The target was a trigger factor ribosome-binding bacterial domain-containing protein, possibly a single domain of it.

Target sequence: MTHGATATKEILMAMTLKLNVTFPLSIVVSSETIKDFQEAREEARKILADEKAKGRLKGETKYRVELLAGDKTDEQCFEQIYRQGIRECIKKDLAKEIAGSESRVRVGDVKVAFEAREVPEVELSERWTKTV

Starting antibody Fv, numbered sequentially along each chain: VH: QVQLTESGPGLVAPSQSLSITCTVSGFSLTDDGVHWVRQPPGKGLEWLVVIWSDGSTYYNSALKSRLSISKDNSKSQVFLKMNSLQTDDTAMYYCARLLAKDYWGQGTTLTVSS VL: DIELTQSPATLSVTPGDSVSLSCRASQSVLMFLHWYQQKSHESPRLLIKYGALLMSGIPSRFSGSGSGTDFTLSINSVETEDFGMYFCQQSLSSARTFGGGTKLEIK

Predicted starting complex, target first:
Amino acid sequence: MTHGATATKEILMAMTLKLNVTFPLSIVVSSETIKDFQEAREEARKILADEKAKGRLKGETKYRVELLAGDKTDEQCFEQIYRQGIRECIKKDLAKEIAGSESRVRVGDVKVAFEAREVPEVELSERWTKTV
Amino acid sequence: QVQLTESGPGLVAPSQSLSITCTVSGFSLTDDGVHWVRQPPGKGLEWLVVIWSDGSTYYNSALKSRLSISKDNSKSQVFLKMNSLQTDDTAMYYCARLLAKDYWGQGTTLTVSS
Amino acid sequence: DIELTQSPATLSVTPGDSVSLSCRASQSVLMFLHWYQQKSHESPRLLIKYGALLMSGIPSRFSGSGSGTDFTLSINSVETEDFGMYFCQQSLSSARTFGGGTKLEIK
């Protein structure tokens, strides 16, 4: 059976599809990366202790130094770094990969949620032993 | 005073193997990793390989089939071996600690020539 | 491995000029991007960690910015001792790749 003899010309309008995408991620941060990061945090604290160097901080550099020198744990810092990086990467790359020459893609706010970690006995012991 | 000192053969014929030793002082190889980086004459830096304090290793993927790294913690020495040398392996070879208290050796020149 | 592309390959300037060097990564390296300086006949030296953190002893005329794939090293009022090679280097992946370098030379 063929359907198409209706003879009317339909004017086609653009179609917008709205959707949400959710997927799990797992990220391992190596001990060597953590070591390098901790040393950078010490250097950032020296910058904030020097009023002249602190006074020259602006924009993105100021934000980065304040993150490193701040009161967050290393874990909280990595969560913030990875949240921002994931948002930027998905927003940029998803739009690029899906968009064709005749389509337009808009990526809204990318939401990132971290699961609570089950802290290994070794890590927990080290943290509480050192809090003295 | 952290020091890293490279020693190697200087001149090697094509198809032979390179062995270079990095001798370190001022720190323990059980505390920090050591990287190898090379620089062909007039060109940029090429990262080759790392051996970390725990003995784990990571290689430049393009050179992995020809490279191996090992160390002797008690002698404070790191060993780089590269097989099947070609003339384009001619370069300055450095051993270094990168990022965590950045220190570089002075480098040792390798020339691959017939 | 992550490729880092530096531009321009050469900058010819007069002392006192201000300059910017570019590093572009083939994929996001987040803020795990670092800058090295290499003067003639010397080993490289770390200038900046994590895109913006100036190492101790490095003059304040050096600064860095950027995250993700695009990074910039800036030198405000170049001095004669600043001439040489500049390399970016990433530490997001185990393969700690370097950029091809930018040569800063006297005009």
């Amino acid at each position: 059976m063929t359907h198409g003899a209706t003879a009317t010309k339909e004017i086609l309008m653009a179609m917008t599809l709205k959707l949400n995408v959710t997927f799990p991620l797992s990220i391992v941060v190596s001990s060597e990366t953590i070591k390098d990061f901790q040393e950078a945090r010490e250097e950032a604290r020296k910058i904030l202790a020097d009023e002249k160097a602190k006074g020259r901080l602006k924009g993105e550099t100021k934000y980065r130094v304040e993150l490193l020198a701040g009161d967050k744990t290393d874990e909280q810092c990595f969560e913030q770094i990875y949240r921002q990086g994931i948002r930027e990467c998905i927003k940029k790359d998803l739009a690029k990969e899906i968009a064709g020459s005749e389509s337009r893609v808009r990526v809204g706010d990318v939401k990132v949620a971290f699961e609570a970690r089950e802290v290994p006995e070794v890590e927990l012991s080290e943290r509480w032993t050192k809090t003295v | 005073q952290v020091q890293l000192t490279e020693s190697g053969p200087g001149l090697v014929a094509p198809s032979q193997s390179l062995s270079i030793t990095c001798t370190v002082s001022g720190f323990s190889l059980t505390d920090d990793g050591v990287h190898w980086v090379r620089q062909p004459p007039g060109k940029g830096l090429e990262w080759l390989v790392v051996i970390w304090s725990d003995g784990s290793t990571y290689y430049n993927s393009a050179l992995k089939s020809r490279l191996s790294i090992s160390k002797d913690n008690s002698k404070s020495q790191v060993f780089l071996k590269m097989n099947s040398l070609q003339t384009d392996d001619t370069a300055m070879y450095y051993c270094a600690r990168l990022l965590a208290k950045d220190y570089w050796g002075q480098g040792t020149t390798l020339t691959v020539s017939s | 491995d992550i490729e880092l592309t530096q531009s321009p390959a050469t900058l010819s300037v007069t002392p006192g000029d201000s300059v910017s060097l570019s590093c572009r990564a083939s994929q996001s390296v987040l803020m795990f991007l670092h800058w090295y300086q290499q003067k003639s006949h010397e080993s490289p030296r770390l200038l900046i960690k994590y895109g913006a953190l100036l190492m101790s002893g490095i003059p304040s005329r050096f600064s860095g910015s950027g995250s993700g794939t695009d990074f910039t090293l800036s030198i405000n009022s170049v001095e004669t001792e600043d001439f040489g090679m500049y390399f970016c280097q990433q530490s997001l992946s185990s393969a700690r790749t370097f950029g091809g370098g930018t040569k800063l030379e006297i005009k």

All structures and binding effects described here were computed, not measured.

The first mutant carried VL L53T in CDR-L2, where leucine had rested against target A40 and A44. The modelled interaction became far weaker, and the starting design remained the template. No reliable pose emerged, but a shorter, polar side chain probably suited this nonpolar patch of helix poorly.

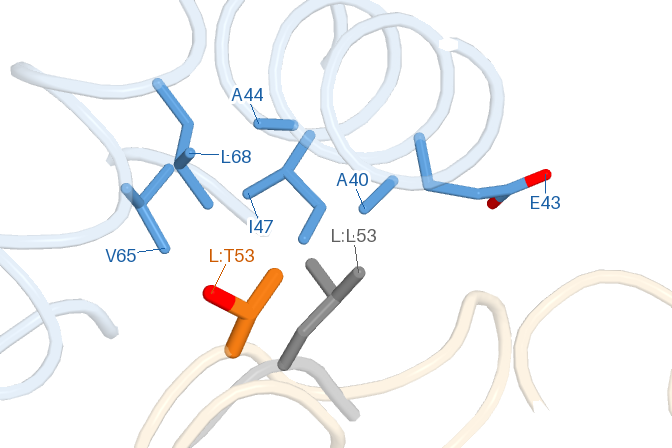
VL L53T near target A40, A44, V65 and L68, with the old side chain gray, the new one orange and target residues blue. Throughout, dashed lines are the polar contacts of just the one model drawn; only those that persist from model to model count as bonds in the text.

VH S53L replaced a CDR-H2 serine that only grazed target E32. The modelled interaction was essentially unchanged, and the mutation was left out. Leucine merely brushed target K35, which lost its salt bridge to VH D32, while VL R96 gained one to target D36. These shifts may have offset each other.

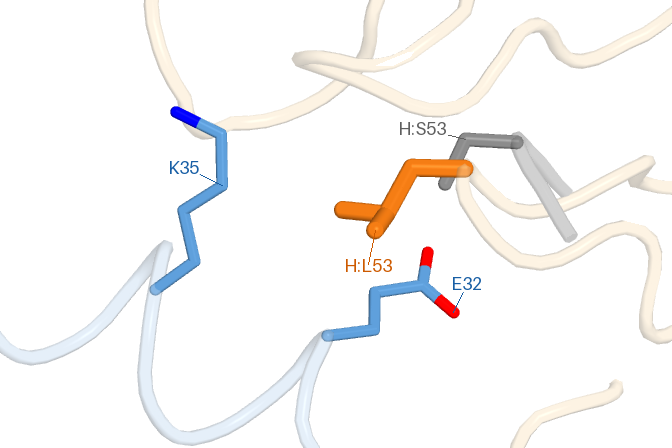
VH S53L with target E32 and K35.

In CDR-L2, VL A52L enlarged an alanine lying against target R64. This weakened the modelled interaction, and the template stood. The mutant could not be placed with confidence, so crowding against the target helix was only a possible explanation.

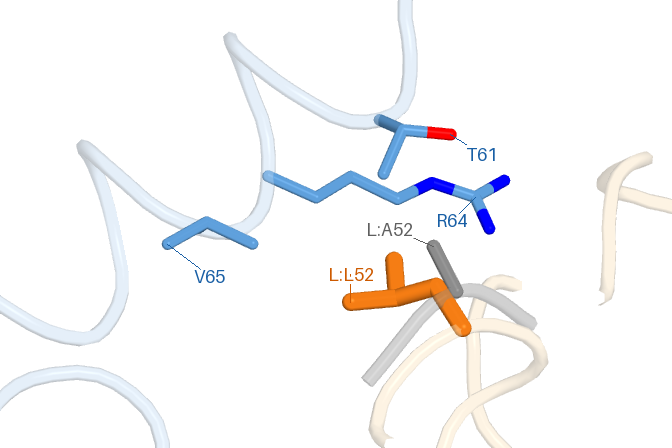
VL A52L with target T61, R64 and V65.

VL L53I revisited the leucine on target A40 and A44. The modelled interaction grew stronger, and this mutant became the template. Isoleucine packed against target E43, A44, R64, V65 and L68, bridging two helical stretches, and VL M55 and VL S56 also reached target E43. Threonine branches at the same carbon, so the benefit probably required a larger, fully nonpolar side chain as well as that shape.

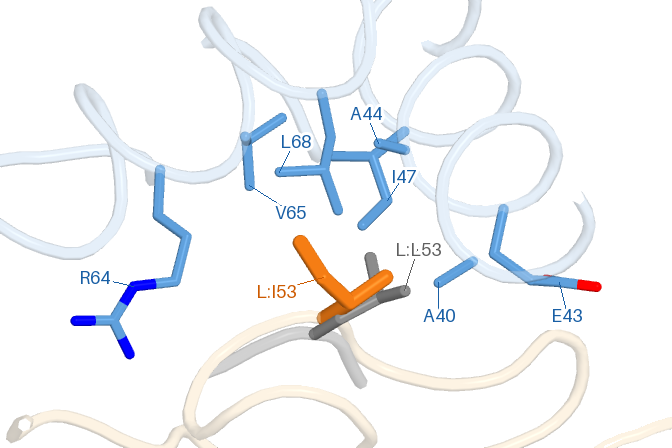
VL L53I among target A40, E43, A44, I47, R64, V65 and L68.

VL M55D altered the CDR-L2 methionine that now lay along target E43. The result was a weaker modelled interaction, so methionine stayed. Aspartate made no lasting contact, and the pose shifted, bringing VH D32 near the like-charged target E39. Replacing a flexible nonpolar chain with an acid beside a glutamate probably both removed packing and added repulsion.

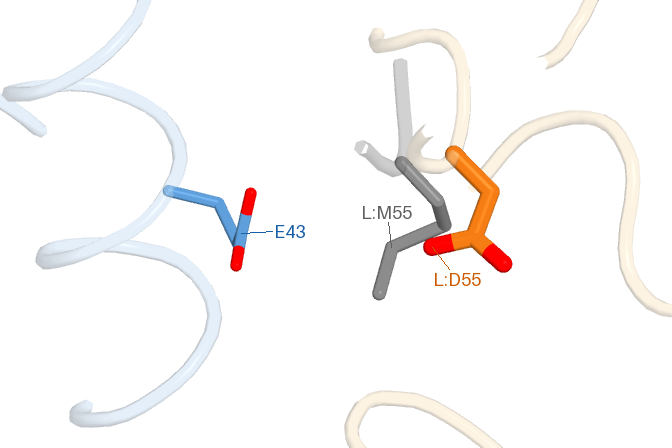
VL M55D with target E43.

In CDR-H3, VH L99M exchanged a leucine that sat on target D36. It strengthened the modelled interaction and joined the template. Methionine touched both target K35 and D36, VH A100 packed on target E39 and A40, and VH R97 formed a salt bridge with target E39. The unbranched side chain may have let the loop settle more closely along the helix.

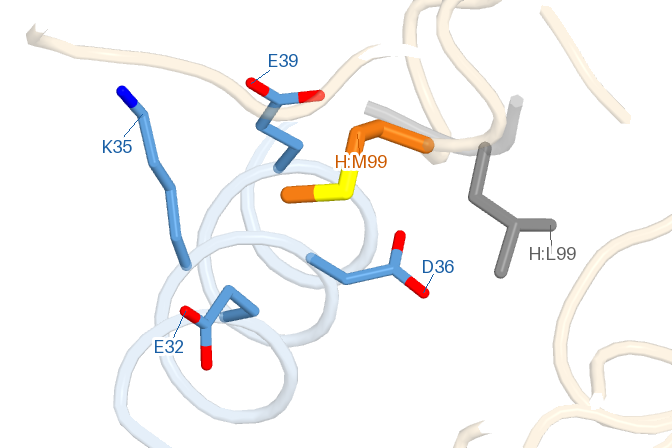
VH L99M with target E32, K35, D36 and E39.

VL G51Q added a side chain to a CDR-L2 glycine in faint contact with target R64. The modelled interaction weakened, and glycine was retained. Glutamine packed against target R64 and hydrogen-bonded to it, but the backbone hydrogen bond between VL Y50 and that arginine disappeared. The new contact apparently did not make up for the one displaced.

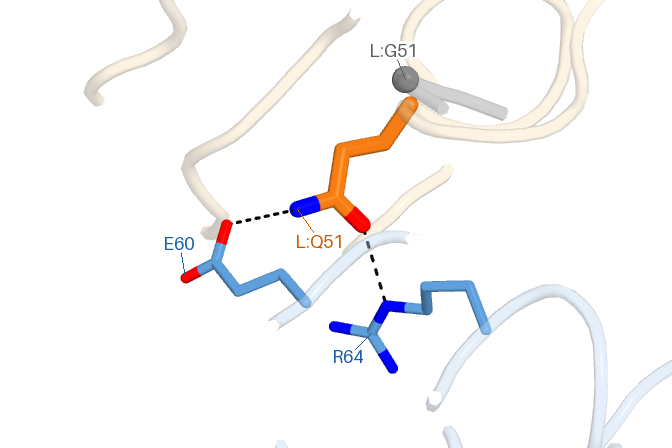
VL G51Q with target E60 and R64.

VH D32N neutralized the CDR-H1 aspartate that formed a salt bridge with target K35. The modelled interaction held about level, leaving the template as it was. Asparagine hydrogen-bonded to the same lysine, suggesting that a polar partner sufficed there.

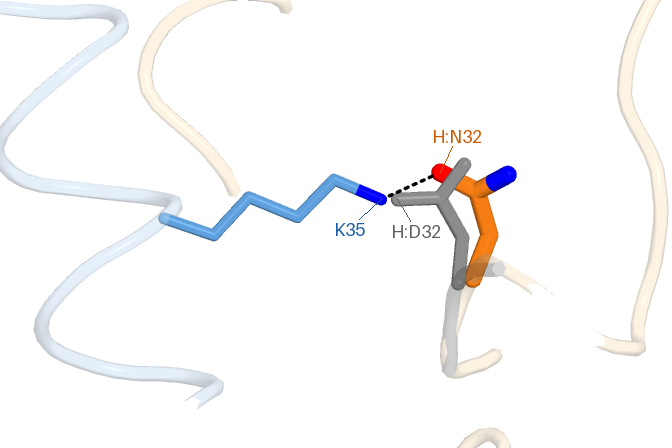
VH D32N with target K35.

In CDR-L3, VL R96N shortened an arginine that only skimmed target T33 in this template. It made no real difference to the modelled interaction and was not kept. Asparagine had no steady target contact, so the arginine had probably contributed little.

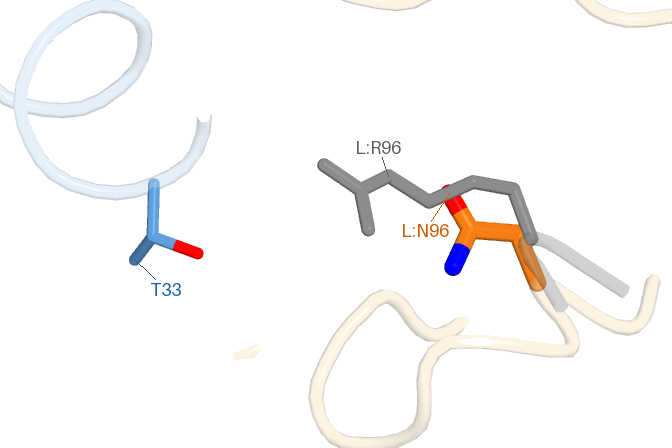
VL R96N with target T33.

VL L92W changed a CDR-L3 leucine at the fringe of target Y82. The modelled interaction stayed much the same, and leucine remained. Tryptophan packed on the tyrosine, but VL F32 lost its contacts with target F78 and Y82. One aromatic contact seemed to have been traded for others.

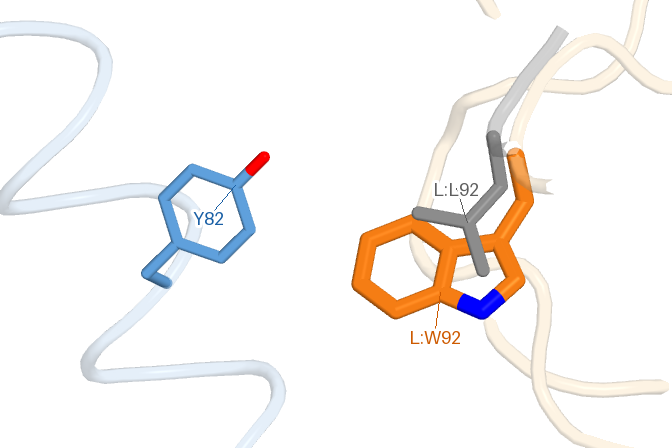
VL L92W with target Y82.

The framework mutation VL K49N removed a lysine that formed a salt bridge with target D36. A much weaker modelled interaction followed, and the lysine was preserved. Asparagine only brushed target A40. The backbone hydrogen bond from VH A100 to target D36 also vanished, as did the salt bridge from VH R97 to target E39. The long, positive side chain probably helped hold neighboring CDR-H3 against this acidic surface.

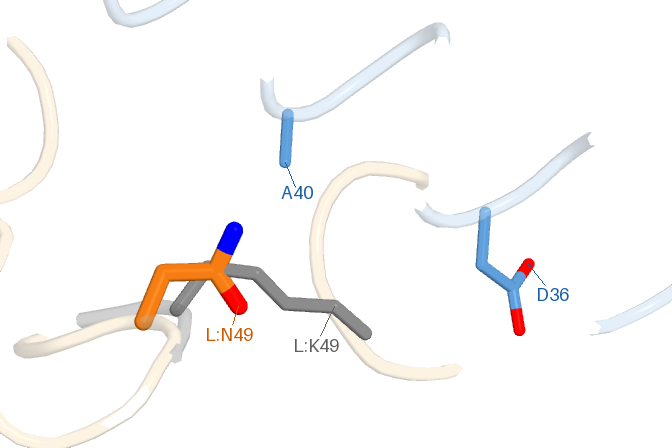
VL K49N with target D36 and A40.

VL R96H tried histidine in place of the arginine just touching target T33. The modelled interaction hardly moved, and the template was unchanged. Like asparagine, histidine found no steady partner, again suggesting a peripheral position.

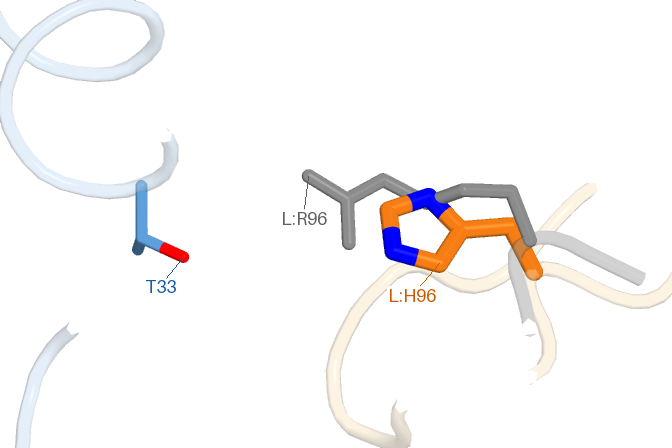
VL R96H with target T33.

The next mutant combined VL L30F and VL M31V in CDR-L1 with VL S94G in CDR-L3. The leucine had packed on target Y82 and G85 and the methionine on target R64 and I81, while the serine had no stable contact. Together they made the modelled interaction stronger, and all three entered the template. Phenylalanine and valine kept their predecessors' partners, glycine stayed clear, and VL Y50 and VL I53 gained packing on target D36 and E43, respectively. A ring may have better covered the flat surface at the target glycine, but no single mutation could be credited.

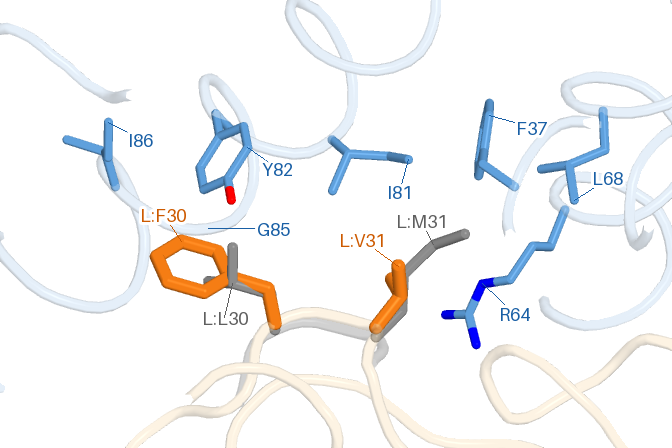
VL L30F and VL M31V with target F37, R64, L68, I81, Y82, G85 and I86.

VL F32D, VL Y50K and VL G51Y were introduced together. The phenylalanine had packed on target T33, F78 and Y82, and the glycine had grazed target R64. The tyrosine had lain across target D36, F37 and A40, with hydrogen bonds to target D36, the F37 backbone and, through its own backbone, R64. The modelled interaction weakened sharply, and none was carried forward. No dependable pose was found. Swapping two well-packed rings for charges was a likely cause, as was filling the glycine position, but these effects could not be separated.

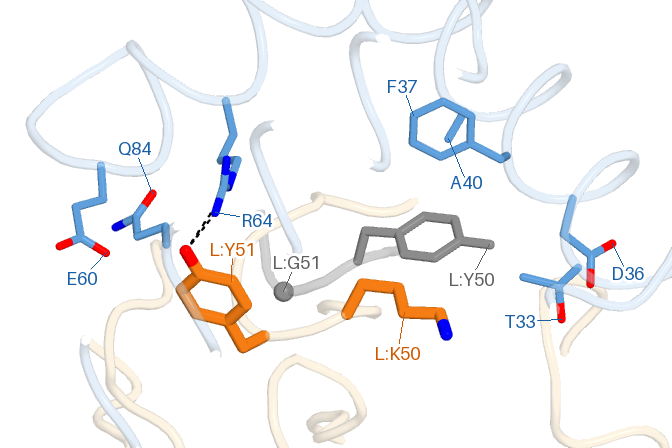
VL Y50K and VL G51Y with target T33, D36, F37, A40, E60, R64 and Q84.

Another mutant joined VH W52R in CDR-H2 with VL A52Y and VL M55H. The tryptophan had rested on target E32, the alanine on target T61 and R64, and the methionine on target E43. The modelled interaction was far weaker, so the template was retained. Arginine formed a salt bridge with target E32 and histidine hydrogen-bonded to target E43, while tyrosine kept only the contact with target R64. However, VH R97 lost its salt bridge to target E39 and VH M99 came off target K35. Bulk at VL position 52 was a suspect, given the earlier leucine result, though the other mutations may have shared the cost.

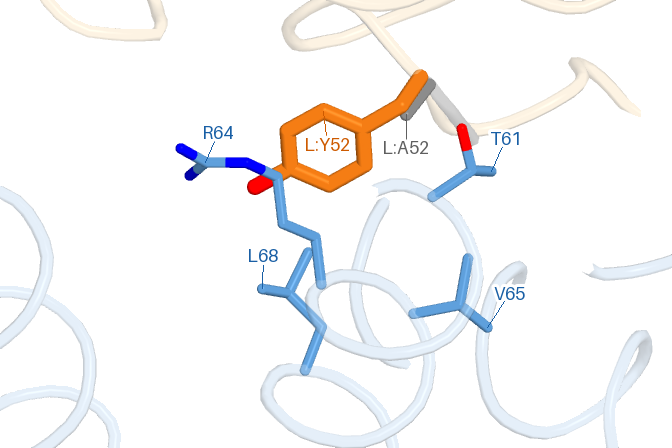
VL A52Y with target T61, R64, V65 and L68.

VL L54P replaced a CDR-L2 leucine that made only glancing contact with target I47. The modelled interaction got weaker, and the mutation was dropped. Proline packed on target I47, but neighboring VL I53 lost contact with target E43. Proline's rigid backbone may have distorted a loop that already fitted well.

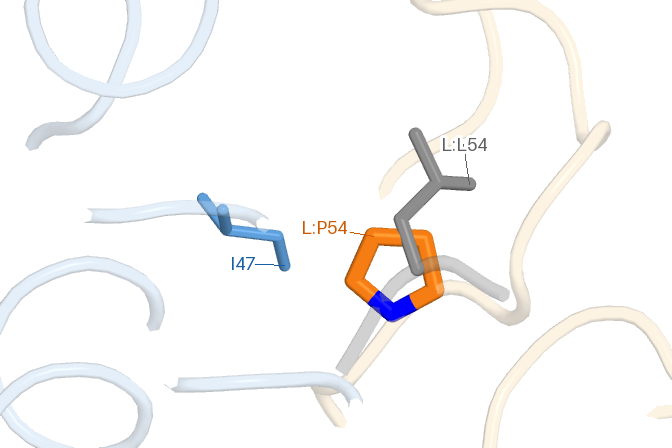
VL L54P with target I47.

VL S28G in CDR-L1 was combined with VL Y50T and VL S56T in CDR-L2. VL S28 had just reached target C89, VL Y50 had made its extensive contacts with target D36, F37, A40 and R64, and VL S56 had hydrogen-bonded to target E43 through both backbone and side chain. This mutant's modelled interaction was much weaker, and the template stayed. Its pose was too uncertain to interpret. Losing the tyrosine ring was the most plausible cause, although that change was never tested alone.

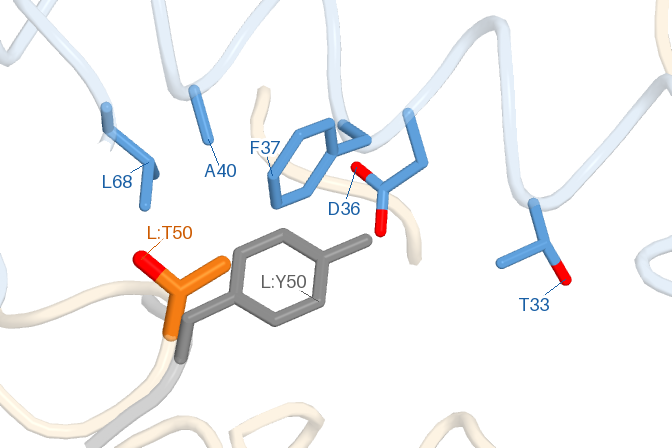
VL Y50T, laid onto the template's pose, with target T33, D36, F37, A40 and L68.

The best design overall carried VH L99M with VL L30F, VL M31V, VL L53I and VL S94G. Its modelled interaction was far stronger than that of the starting design, and its interface was predicted with confidence.

Final sequence: VH: QVQLTESGPGLVAPSQSLSITCTVSGFSLTDDGVHWVRQPPGKGLEWLVVIWSDGSTYYNSALKSRLSISKDNSKSQVFLKMNSLQTDDTAMYYCARLMAKDYWGQGTTLTVSS VL: DIELTQSPATLSVTPGDSVSLSCRASQSVFVFLHWYQQKSHESPRLLIKYGAILMSGIPSRFSGSGSGTDFTLSINSVETEDFGMYFCQQSLSGARTFGGGTKLEIK

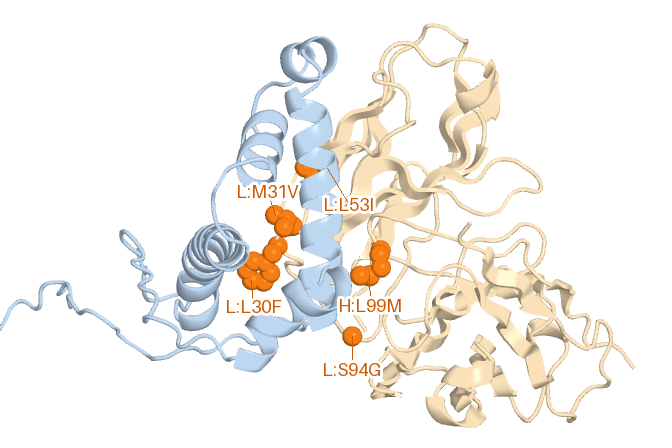
The whole final complex, with the target pale blue, the binder pale orange and side chains that differ from the start as orange spheres.

The predictions favored a binder that covered the target's nonpolar helical surfaces, mainly through VL, and met the adjoining acids with positive charge. Isoleucine was preferred at VL position 53, against target A44, V65 and L68. VL Y50 on target F37 and A40 and VL F32 on target F78 and Y82 appeared worth keeping aromatic, though they were only changed in combinations. VL F30 and VL V31 were favored as part of a group, covering target I81, Y82 and G85. Along the charged helix, the predictions favored lysine at VL position 49 for target D36 and methionine at VH position 99 across target K35 and D36, with VH R97 paired to target E39.

They disfavored a small polar residue at VL position 53, larger side chains at VL G51 and VL A52, proline at VL position 54, and an acid at VL position 55 facing target E43. The substitutions tried at VH positions 32 and 53 and VL positions 92 and 96 made little difference. An added hydrogen bond or packing contact brought no predicted gain when it displaced contacts already in place.